Mutational trials of a nanobody designed against a bacterial integrase core domain protein

The target was a bacterial integrase core domain protein, modelled with this sequence: MHKLGLKGIRRNKRKYSSYKGTIGKIAPNLIHRDFFAPMPNMKWHTDITEFHLNGEKLYLSPILDGCGGDIVAYSISKHPDMDLVMTMLDKAFVKETALNNCTFHTDQGCQYQNPQYQRALKLQGITQSMSRKGNSMDDV

The starting nanobody (numbered sequentially, as was the target) was: QVQLQESGGGLVQPGGSLRLSCAASGTTGSFLLLGWYRQAPGKERELVASIFEGGIASYAESVEGRFTISRDNVKNTLYLQMNSLKPEDTAMYYCRDEVRGSWGQGTQVTVSS

Predicted starting complex, target first:
């Protein structure tokens, strides 16, 4: 749950979203606010996190496993673009090979709507899932 | 699920020092990016410092040179060394797992003569 139980920040101000409307294929929401899994590589999720280092803005794109909250892989770049997320996938797919029962959840960011990203998931047998626009309860 | 527990707050005179700790647990995975935030009465919560697992740190301008963030990856503990404290540093201090979005309960720092 992103919410802190307070009236403060309703959305994660640290998260970066490149959502710009529907510019590609939107996957259904298959998580329904249940991000926990009893086994590794059953539920993955990712979100881009912005942070600063020495006056420069950097972007972190990690894969979190729903079993125990482990970090499967991550990438860092000065740009929140396709290279950031595809590098993340490349690193993950070197480490993990039995992903045909994995559901991978994101927001509706344009990187995740991109056919290159979606084909990479399909080749591994991964089922894509996306939160609905404006529904922060579907995010971790 | 991630659990974060801050400690080390207290009452200190201007110019004094405090060291905050945040014990992180509840996951078998690493903590990639951890941060200290603070919230003064009537103000929004603001980032004070952050640190990546490799030791690379960043600081808000208002604390740079006075505060030092560090971490012990074996104990999964985050630290904030606060020197040359000013009344303006009075706030509730929180640690956060920036990747998972988890917050601690906070520890109060009060700088008062």
């Amino acid at each position: 749950m992103h919410k802190l139980g307070l009236k403060g920040i309703r959305r994660n101000k640290r998260k970066y979203s490149s959502y710009k409307g529907t510019i590609g294929k939107i996957a259904p929401n298959l998580i329904h606010r249940d991000f926990f899994a009893p086994m590794p590589n059953m539920k993955w999720h990712t979100d881009i996190t912005e942070f600063h280092l020495n006056g420069e803005k950097l972007y972190l794109s990690p894969i979190l496993d729903g079993c125990g909250g482990d970090i499967v892989a991550y990438s860092i770049s000065k740009h929140p673009d396709m290279d950031l997320v595809m590098t993340m996938l490349d690193k993950a797919f070197v480490k993990e090979t039995a992903l045909n029962n994995c559901t991978f959840h994101t927001d509706q960011g344009c990187q995740y709507q991109n056919p290159q990203y979606q084909r990479a998931l399909k080749l591994q047998g991964i089922t894509q899932s996306m939160s609905r626009k404006g529904n922060s309860m579907d995010d971790v | 699920q991630v659990q974060l527990q801050e400690s080390g707050g207290g009452l200190v005179q201007p110019g004094g020092s405090l060291r905050l700790s945040c014990a992180a647990s509840g996951t078998t995975g690493s903590f990639l990016l951890l941060g200290w935030y603070r919230q003064a009465p009537g103000k929004e919560r603001e980032l004070v410092a952050s640190i990546f697992e490799g030791g690379i740190a960043s600081y808000a301008e208002s604390v740079e040179g006075r505060f030092t963030i560090s971490r012990d990856n074996v104990k999964n503990t985050l630290y904030l060394q606060m020197n040359s404290l000013k009344p303006e540093d009075t706030a509730m201090y929180y640690c956060r797992d920036e990747v998972r979005g988890s917050w601690g309960q906070g520890t109060q720092v009060t700088v008062s003569s």

All structures and binding outcomes described here came from computational prediction, and none was measured.

Trial 1 introduced Thr27Val, Leu32Ile and Arg100Pro into the nanobody. Thr27 had hydrogen-bonded to the backbone of target Gly68, Leu32 had rested on target Leu60, Ile71 and Tyr74, and Arg100 had contacted target Leu64 while bonding to the target Gly69 backbone. The variant was predicted to bind far worse. It could not be placed reliably, perhaps because neither valine nor proline can supply a side-chain hydrogen bond.

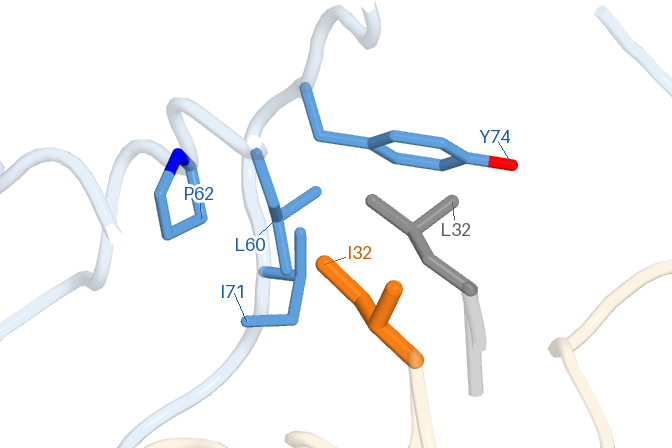
Leu32Ile is shown with the old side chain in gray, the new one in orange, and target Leu60, Pro62, Ile71 and Tyr74 in blue. Throughout, dashed lines are the polar contacts of just the one model drawn; the discussion ignores those that don't recur across predictions.

Trial 2 combined Leu33Phe, Phe52Val and Arg100Leu. Leu33 in CDR1 had lain against target Phe51, and Phe52 in CDR2 against target Leu60, Tyr74 and Ile76. The calculation strongly disfavored the set. No dependable complex emerged, so altered packing could not be separated from loss of the arginine.

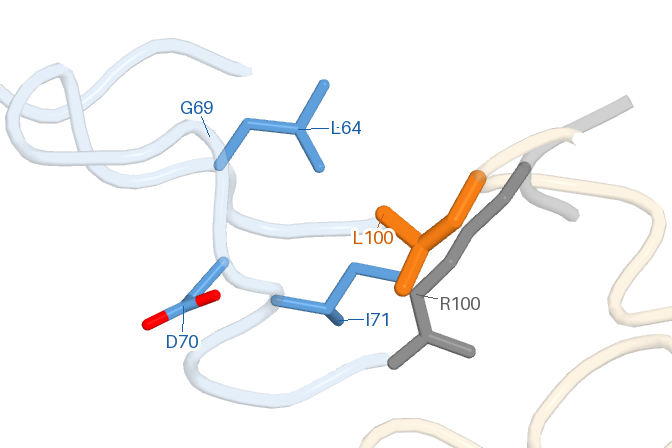
Arg100Leu is shown with target Leu64, Gly69, Asp70 and Ile71.

Trial 3 made Ser30Tyr and Ser58Gly. Ser30 had only grazed target Ile71, whereas Ser58 had hydrogen-bonded to the backbone of target His52. The pair was predicted to be beneficial, and the variant became the current lead. In a shifted pose, Tyr30 packed against target Ile71, nanobody Thr27 settled against target Gly68, and nanobody Gln1 bonded to the target Gly69 backbone. These gains plausibly outweighed the bond lost at position 58.

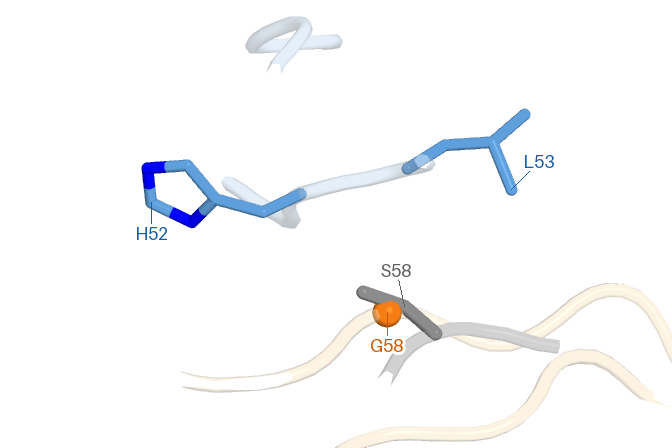
Ser58Gly is shown beside target His52 and Leu53.

Trial 4 added Gly54Asp and Ile56Ala in CDR2. Gly54 had lacked a stable partner, and Ile56 had leaned on target Leu53. The mutations were predicted to strengthen binding and were carried forward. Ala56 still met target Leu53 and Asp54 made no lasting contact, but nanobody Glu53 gained a hydrogen bond to target Tyr74 as the Gln1 bond disappeared. The smaller alanine may have let the loop reseat.

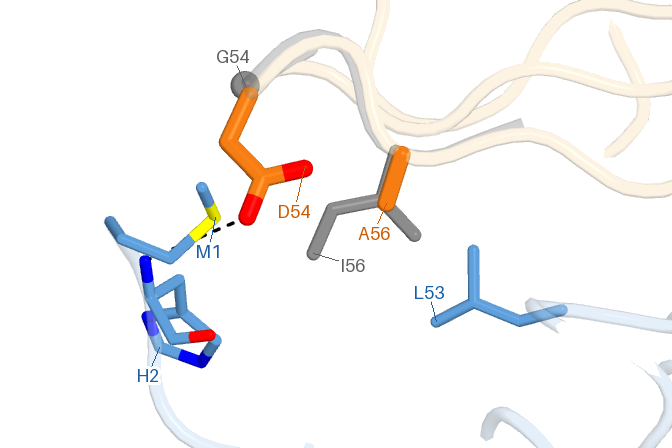
Ile56Ala and Gly54Asp are shown with target Met1, His2 and Leu53.

In trial 5, Ser50His and Glu98Leu replaced residues that had brushed target His52 and Thr49, respectively. The pair was predicted to be highly deleterious. His50 reached target Phe51 and Leu98 remained peripheral, but the nanobody moved and Glu53 lost its hydrogen bond, which may have cost more than the new packing returned.

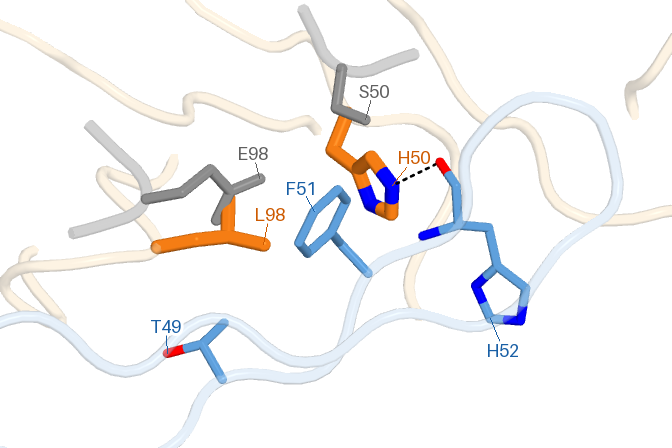
Ser50His and Glu98Leu appear with target Thr49, Phe51 and His52.

Trial 6 tested Phe52Pro and Arg100Gly. In the current lead, Phe52 touched target Phe51, Tyr74 and Ile76, while Arg100 touched target Leu64 and Ile71 and retained its hydrogen bond. Binding was predicted to weaken greatly. No reliable pose was found, consistent with the removal of large contacting side chains from both CDR2 and CDR3.

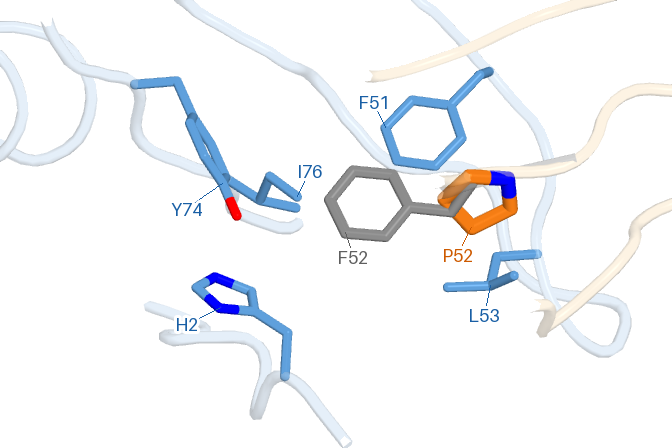
Phe52Pro is overlaid on the earlier pose near target Phe51, Tyr74 and Ile76.

Trial 7 comprised Leu32Ile, Leu33Phe and Asp54Glu. The two leucines had together covered target Phe51, Leu60, Ile71 and Tyr74, while Asp54 had been free. This variant was predicted to bind worse. Ile32 kept the same partners and Glu54 skimmed target Tyr74, but Phe33 no longer reached target Leu60. Despite gains elsewhere, nanobody Ala56 and Arg100 left target Leu53 and Leu64, respectively, suggesting that the reshaped CDR1 displaced the other loops.

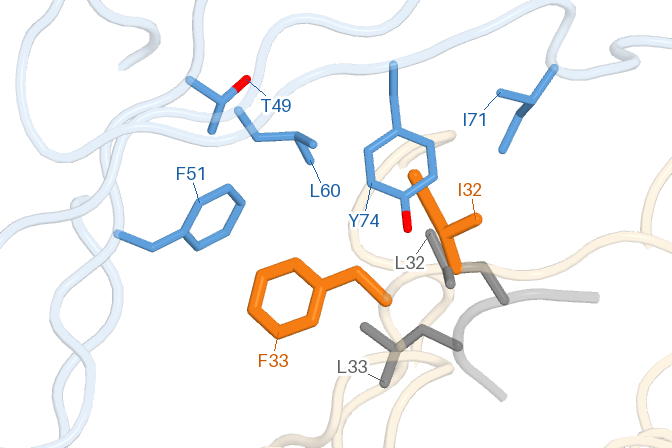
Leu32Ile and Leu33Phe appear with target Phe51, Leu60, Ile71 and Tyr74.

Trial 8 paired Tyr30Gln, at the contact with target Ile71, with Asp54Tyr, at an unengaged position. It was heavily disfavored by the calculation. Gln30 still met target Ile71 and Tyr54 only grazed target Tyr74. The shifted pose lacked the Thr27 packing and the Glu53 hydrogen bond of the nanobody, a possible source of the penalty.

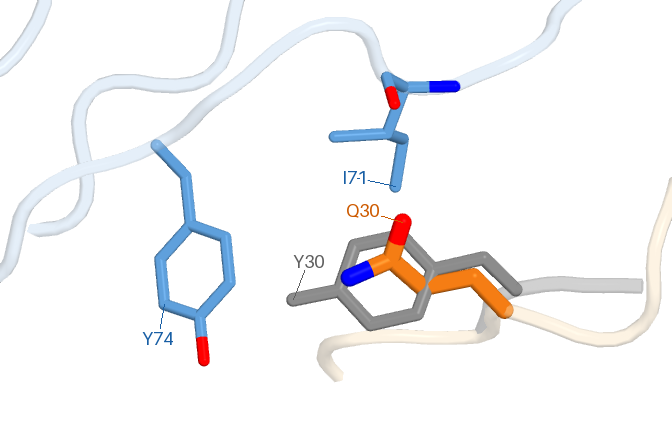
Tyr30Gln is shown near target Ile71 and Tyr74, with the earlier nanobody overlaid on the new pose.

Trial 9 made Phe52Tyr and Asp54Thr, of which only the first altered a contacting residue. The predicted effect was very harmful. Tyr52 kept target Ile76 but lost target Phe51 and Tyr74, and Thr54 found no partner. The added hydroxyl may have suited this largely nonpolar strand surface poorly.

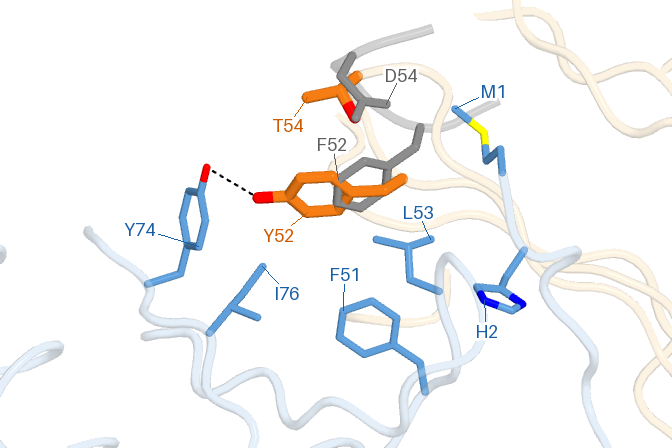
Phe52Tyr and Asp54Thr are shown near target Phe51, Tyr74 and Ile76.

Trial 10 repeated Phe52Tyr alongside Tyr30Val, which replaced the ring lying on target Ile71. Much weaker binding was predicted. Tyr52 again held only target Ile76, Val30 scarcely reached target Ile71, and nanobody Thr27 lost its packing, although the nanobody Gly29 backbone bonded to target Asp70. The recurrence cast suspicion on Tyr52 without isolating it.

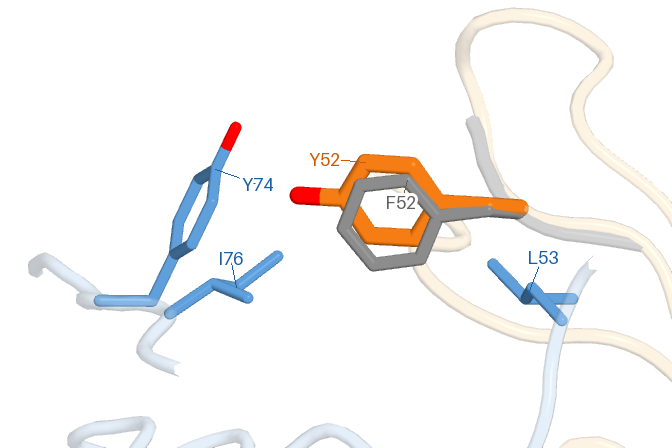
Phe52Tyr is shown near target Leu53, Tyr74 and Ile76, with the earlier nanobody overlaid on the new pose.

Trial 11 introduced Ala57His and Val99Met. Ala57 had shared a backbone-to-backbone hydrogen bond with target Asn54, and Val99 had sat on target Pro62 and Leu64. The mutations were predicted to be severely deleterious. His57 lacked that bond, Met99 traded target Leu64 for target Leu60, Ile71 and Tyr74, and nanobody Thr27, Leu32 and Ala56 each lost packing. The longer methionine may have intruded on the patch used by Leu32.

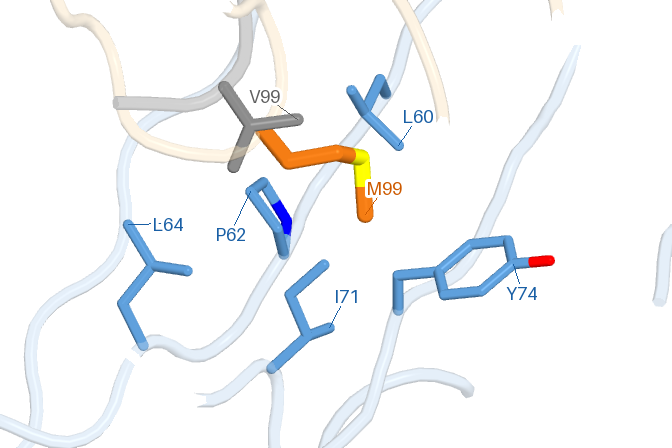
Val99Met appears among target Leu60, Pro62, Leu64, Ile71 and Tyr74.

Trial 12 combined Leu32Met, over target Leu60, Ile71 and Tyr74, with Asp54Ile, where there had been no steady contact. The variant was predicted to bind much worse. Its placement was too uncertain for contacts to explain the result.

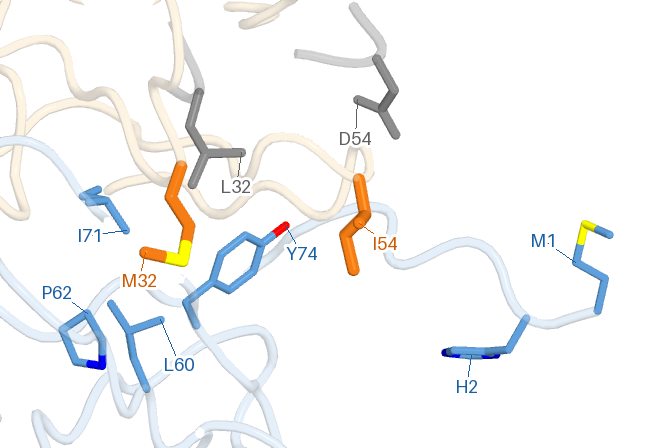
Leu32Met and Asp54Ile are shown with target Leu60, Ile71 and Tyr74.

Trial 13 tested Phe52Val, Gly58Thr and Arg100Lys. Gly58 had lightly touched target His52 and Leu53, while Phe52 and Arg100 had covered nonpolar patches around target Ile76 and Leu64. The calculation sharply disfavored the combination and gave no trustworthy pose. Keeping a positive charge at position 100 was thus insufficient in this company.

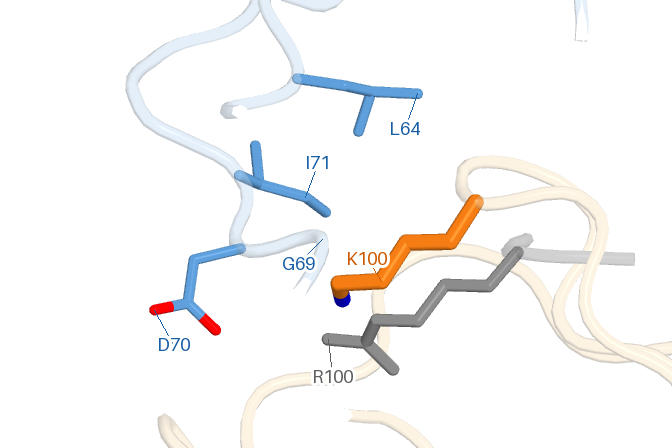
Arg100Lys appears with target Leu64, Gly69, Asp70 and Ile71.

Trial 14 made Ser50Ile, Phe52Leu and Ala56Asn in CDR2. Ser50 had grazed target His52, Phe52 had met target Phe51, Tyr74 and Ile76, and Ala56 had rested on target Leu53. The set was predicted to be helpful and entered the current lead. After a shift in pose, Leu52 lay against target Leu53 and Ile76, while Ile50 and Asn56 made only glancing contacts. Leucine may have fitted these aliphatic neighbors well, but no single mutation could be credited.

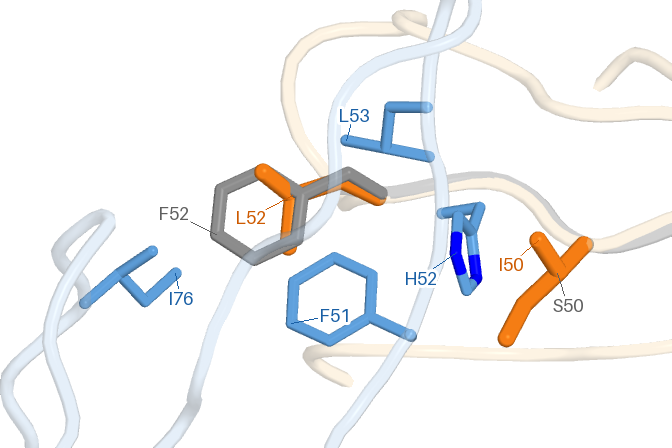
Phe52Leu and Ser50Ile are shown near target Phe51, His52, Leu53 and Ile76, with the earlier nanobody overlaid on the new pose.

Trial 15 introduced Leu33Phe and Gly58Lys. Leu33 had contacted target Phe51, and Gly58 had skirted target His52, Leu53 and Asn54. The pair was predicted to weaken binding greatly. No credible pose remained, possibly because one or both sites lacked room for a larger residue.

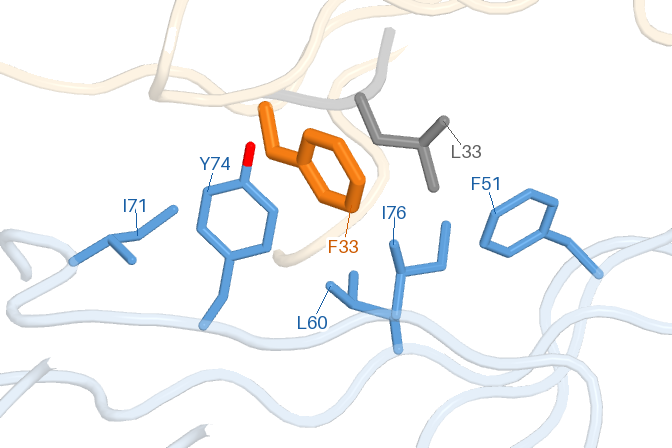
Leu33Phe is shown near target Phe51, Leu60 and Tyr74.

Trial 16 comprised Ile50Ser, Glu53Asp and Asn56Ile. Glu53 had bonded to target Tyr74, while the other two residues had lain loosely near target Leu53. The variant was disfavored by the calculation. Ile56 packed against target Leu53, but Asp53 made no stable contact, perhaps being too short, and nanobody Ala57 lost its backbone bond. Separating the like charges of nanobody Arg96 and target Arg14 apparently did not compensate.

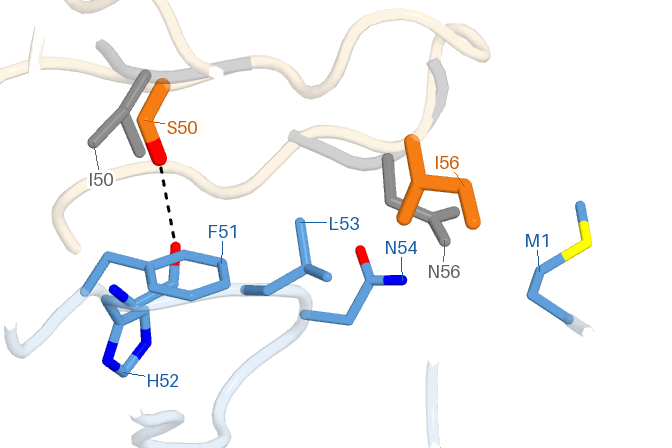
Ile50Ser and Asn56Ile appear with target Phe51, His52, Leu53 and Asn54.

Trial 17 tested Leu52Met, Glu98Asp and Gly101Glu. In the current lead, Leu52 touched target Leu53 and Ile76, Glu98 formed a salt bridge with target Arg14, and Gly101 was unengaged. The predicted effect was deleterious. Met52 contacted target Phe51 and Ile76, nanobody Ile50 gained packing, and Glu101 paired with target Lys15. The shorter Asp98, however, lost its salt bridge, which may have outweighed those gains.

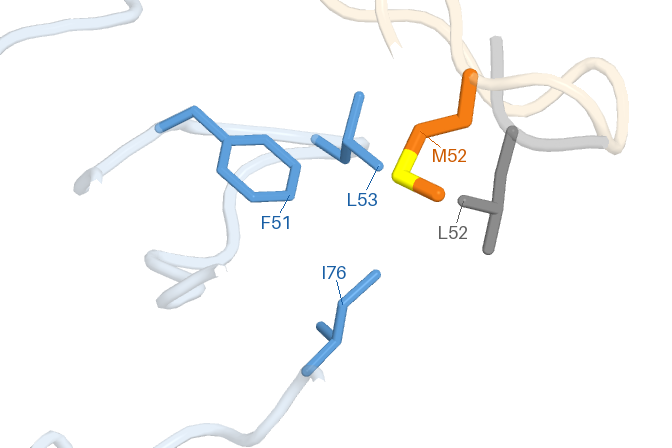
Leu52Met is shown with target Phe51, Leu53 and Ile76.

Trial 18 made Leu52Pro and Arg100Leu, altering the contacts with target Leu53 and Ile76 and with target Leu64, Gly69 and Ile71, respectively. Far worse binding was predicted. The complex could not be modelled with confidence; proline may have distorted CDR2, and leucine could not replace the arginine's side-chain hydrogen bonding.

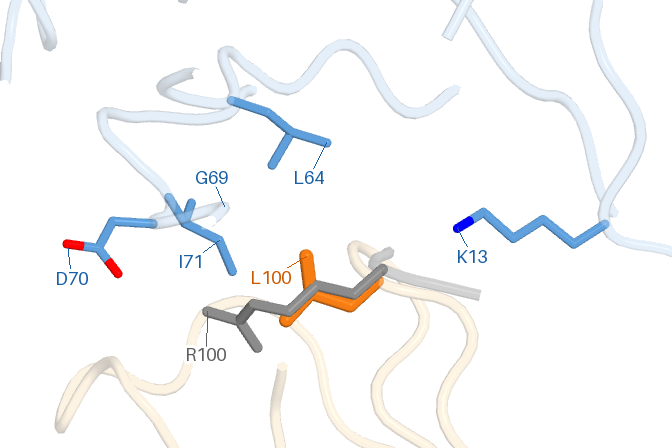
Arg100Leu is shown near target Leu64, Gly69 and Ile71.

The best design overall came from trial 14 and was predicted to bind far better than the start, with a confidently modelled interface. It carried Ser30Tyr, Ser50Ile, Phe52Leu, Gly54Asp, Ile56Asn and Ser58Gly, giving the sequence: QVQLQESGGGLVQPGGSLRLSCAASGTTGYFLLLGWYRQAPGKERELVAIILEDGNAGYAESVEGRFTISRDNVKNTLYLQMNSLKPEDTAMYYCRDEVRGSWGQGTQVTVSS

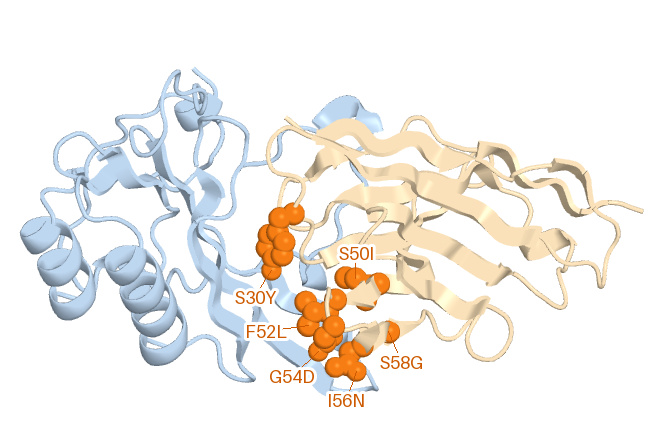
The final complex is shown with the target in pale blue, the nanobody in pale orange, and side chains differing from the start as orange spheres.

The predictions favored a binder that covered the target's nonpolar strands and neighboring Ile71 with medium aliphatic side chains (Leu32, Leu33, Leu52 and Val99) and the ring of Tyr30. Around this core, they favored hydrogen bonds from nanobody Thr27, Ala57 and Arg100 to the target backbone, and glutamates at positions 53 and 98, long enough to reach target Tyr74 and Arg14. Disfavored nanobodies included every one that replaced Arg100, Leu32 or Asp54, enlarged Leu33, Gly58 or Val99, shortened either glutamate, or placed proline, valine or tyrosine at position 52. Because mutations were always tested in groups, these preferences for individual positions remained inferences.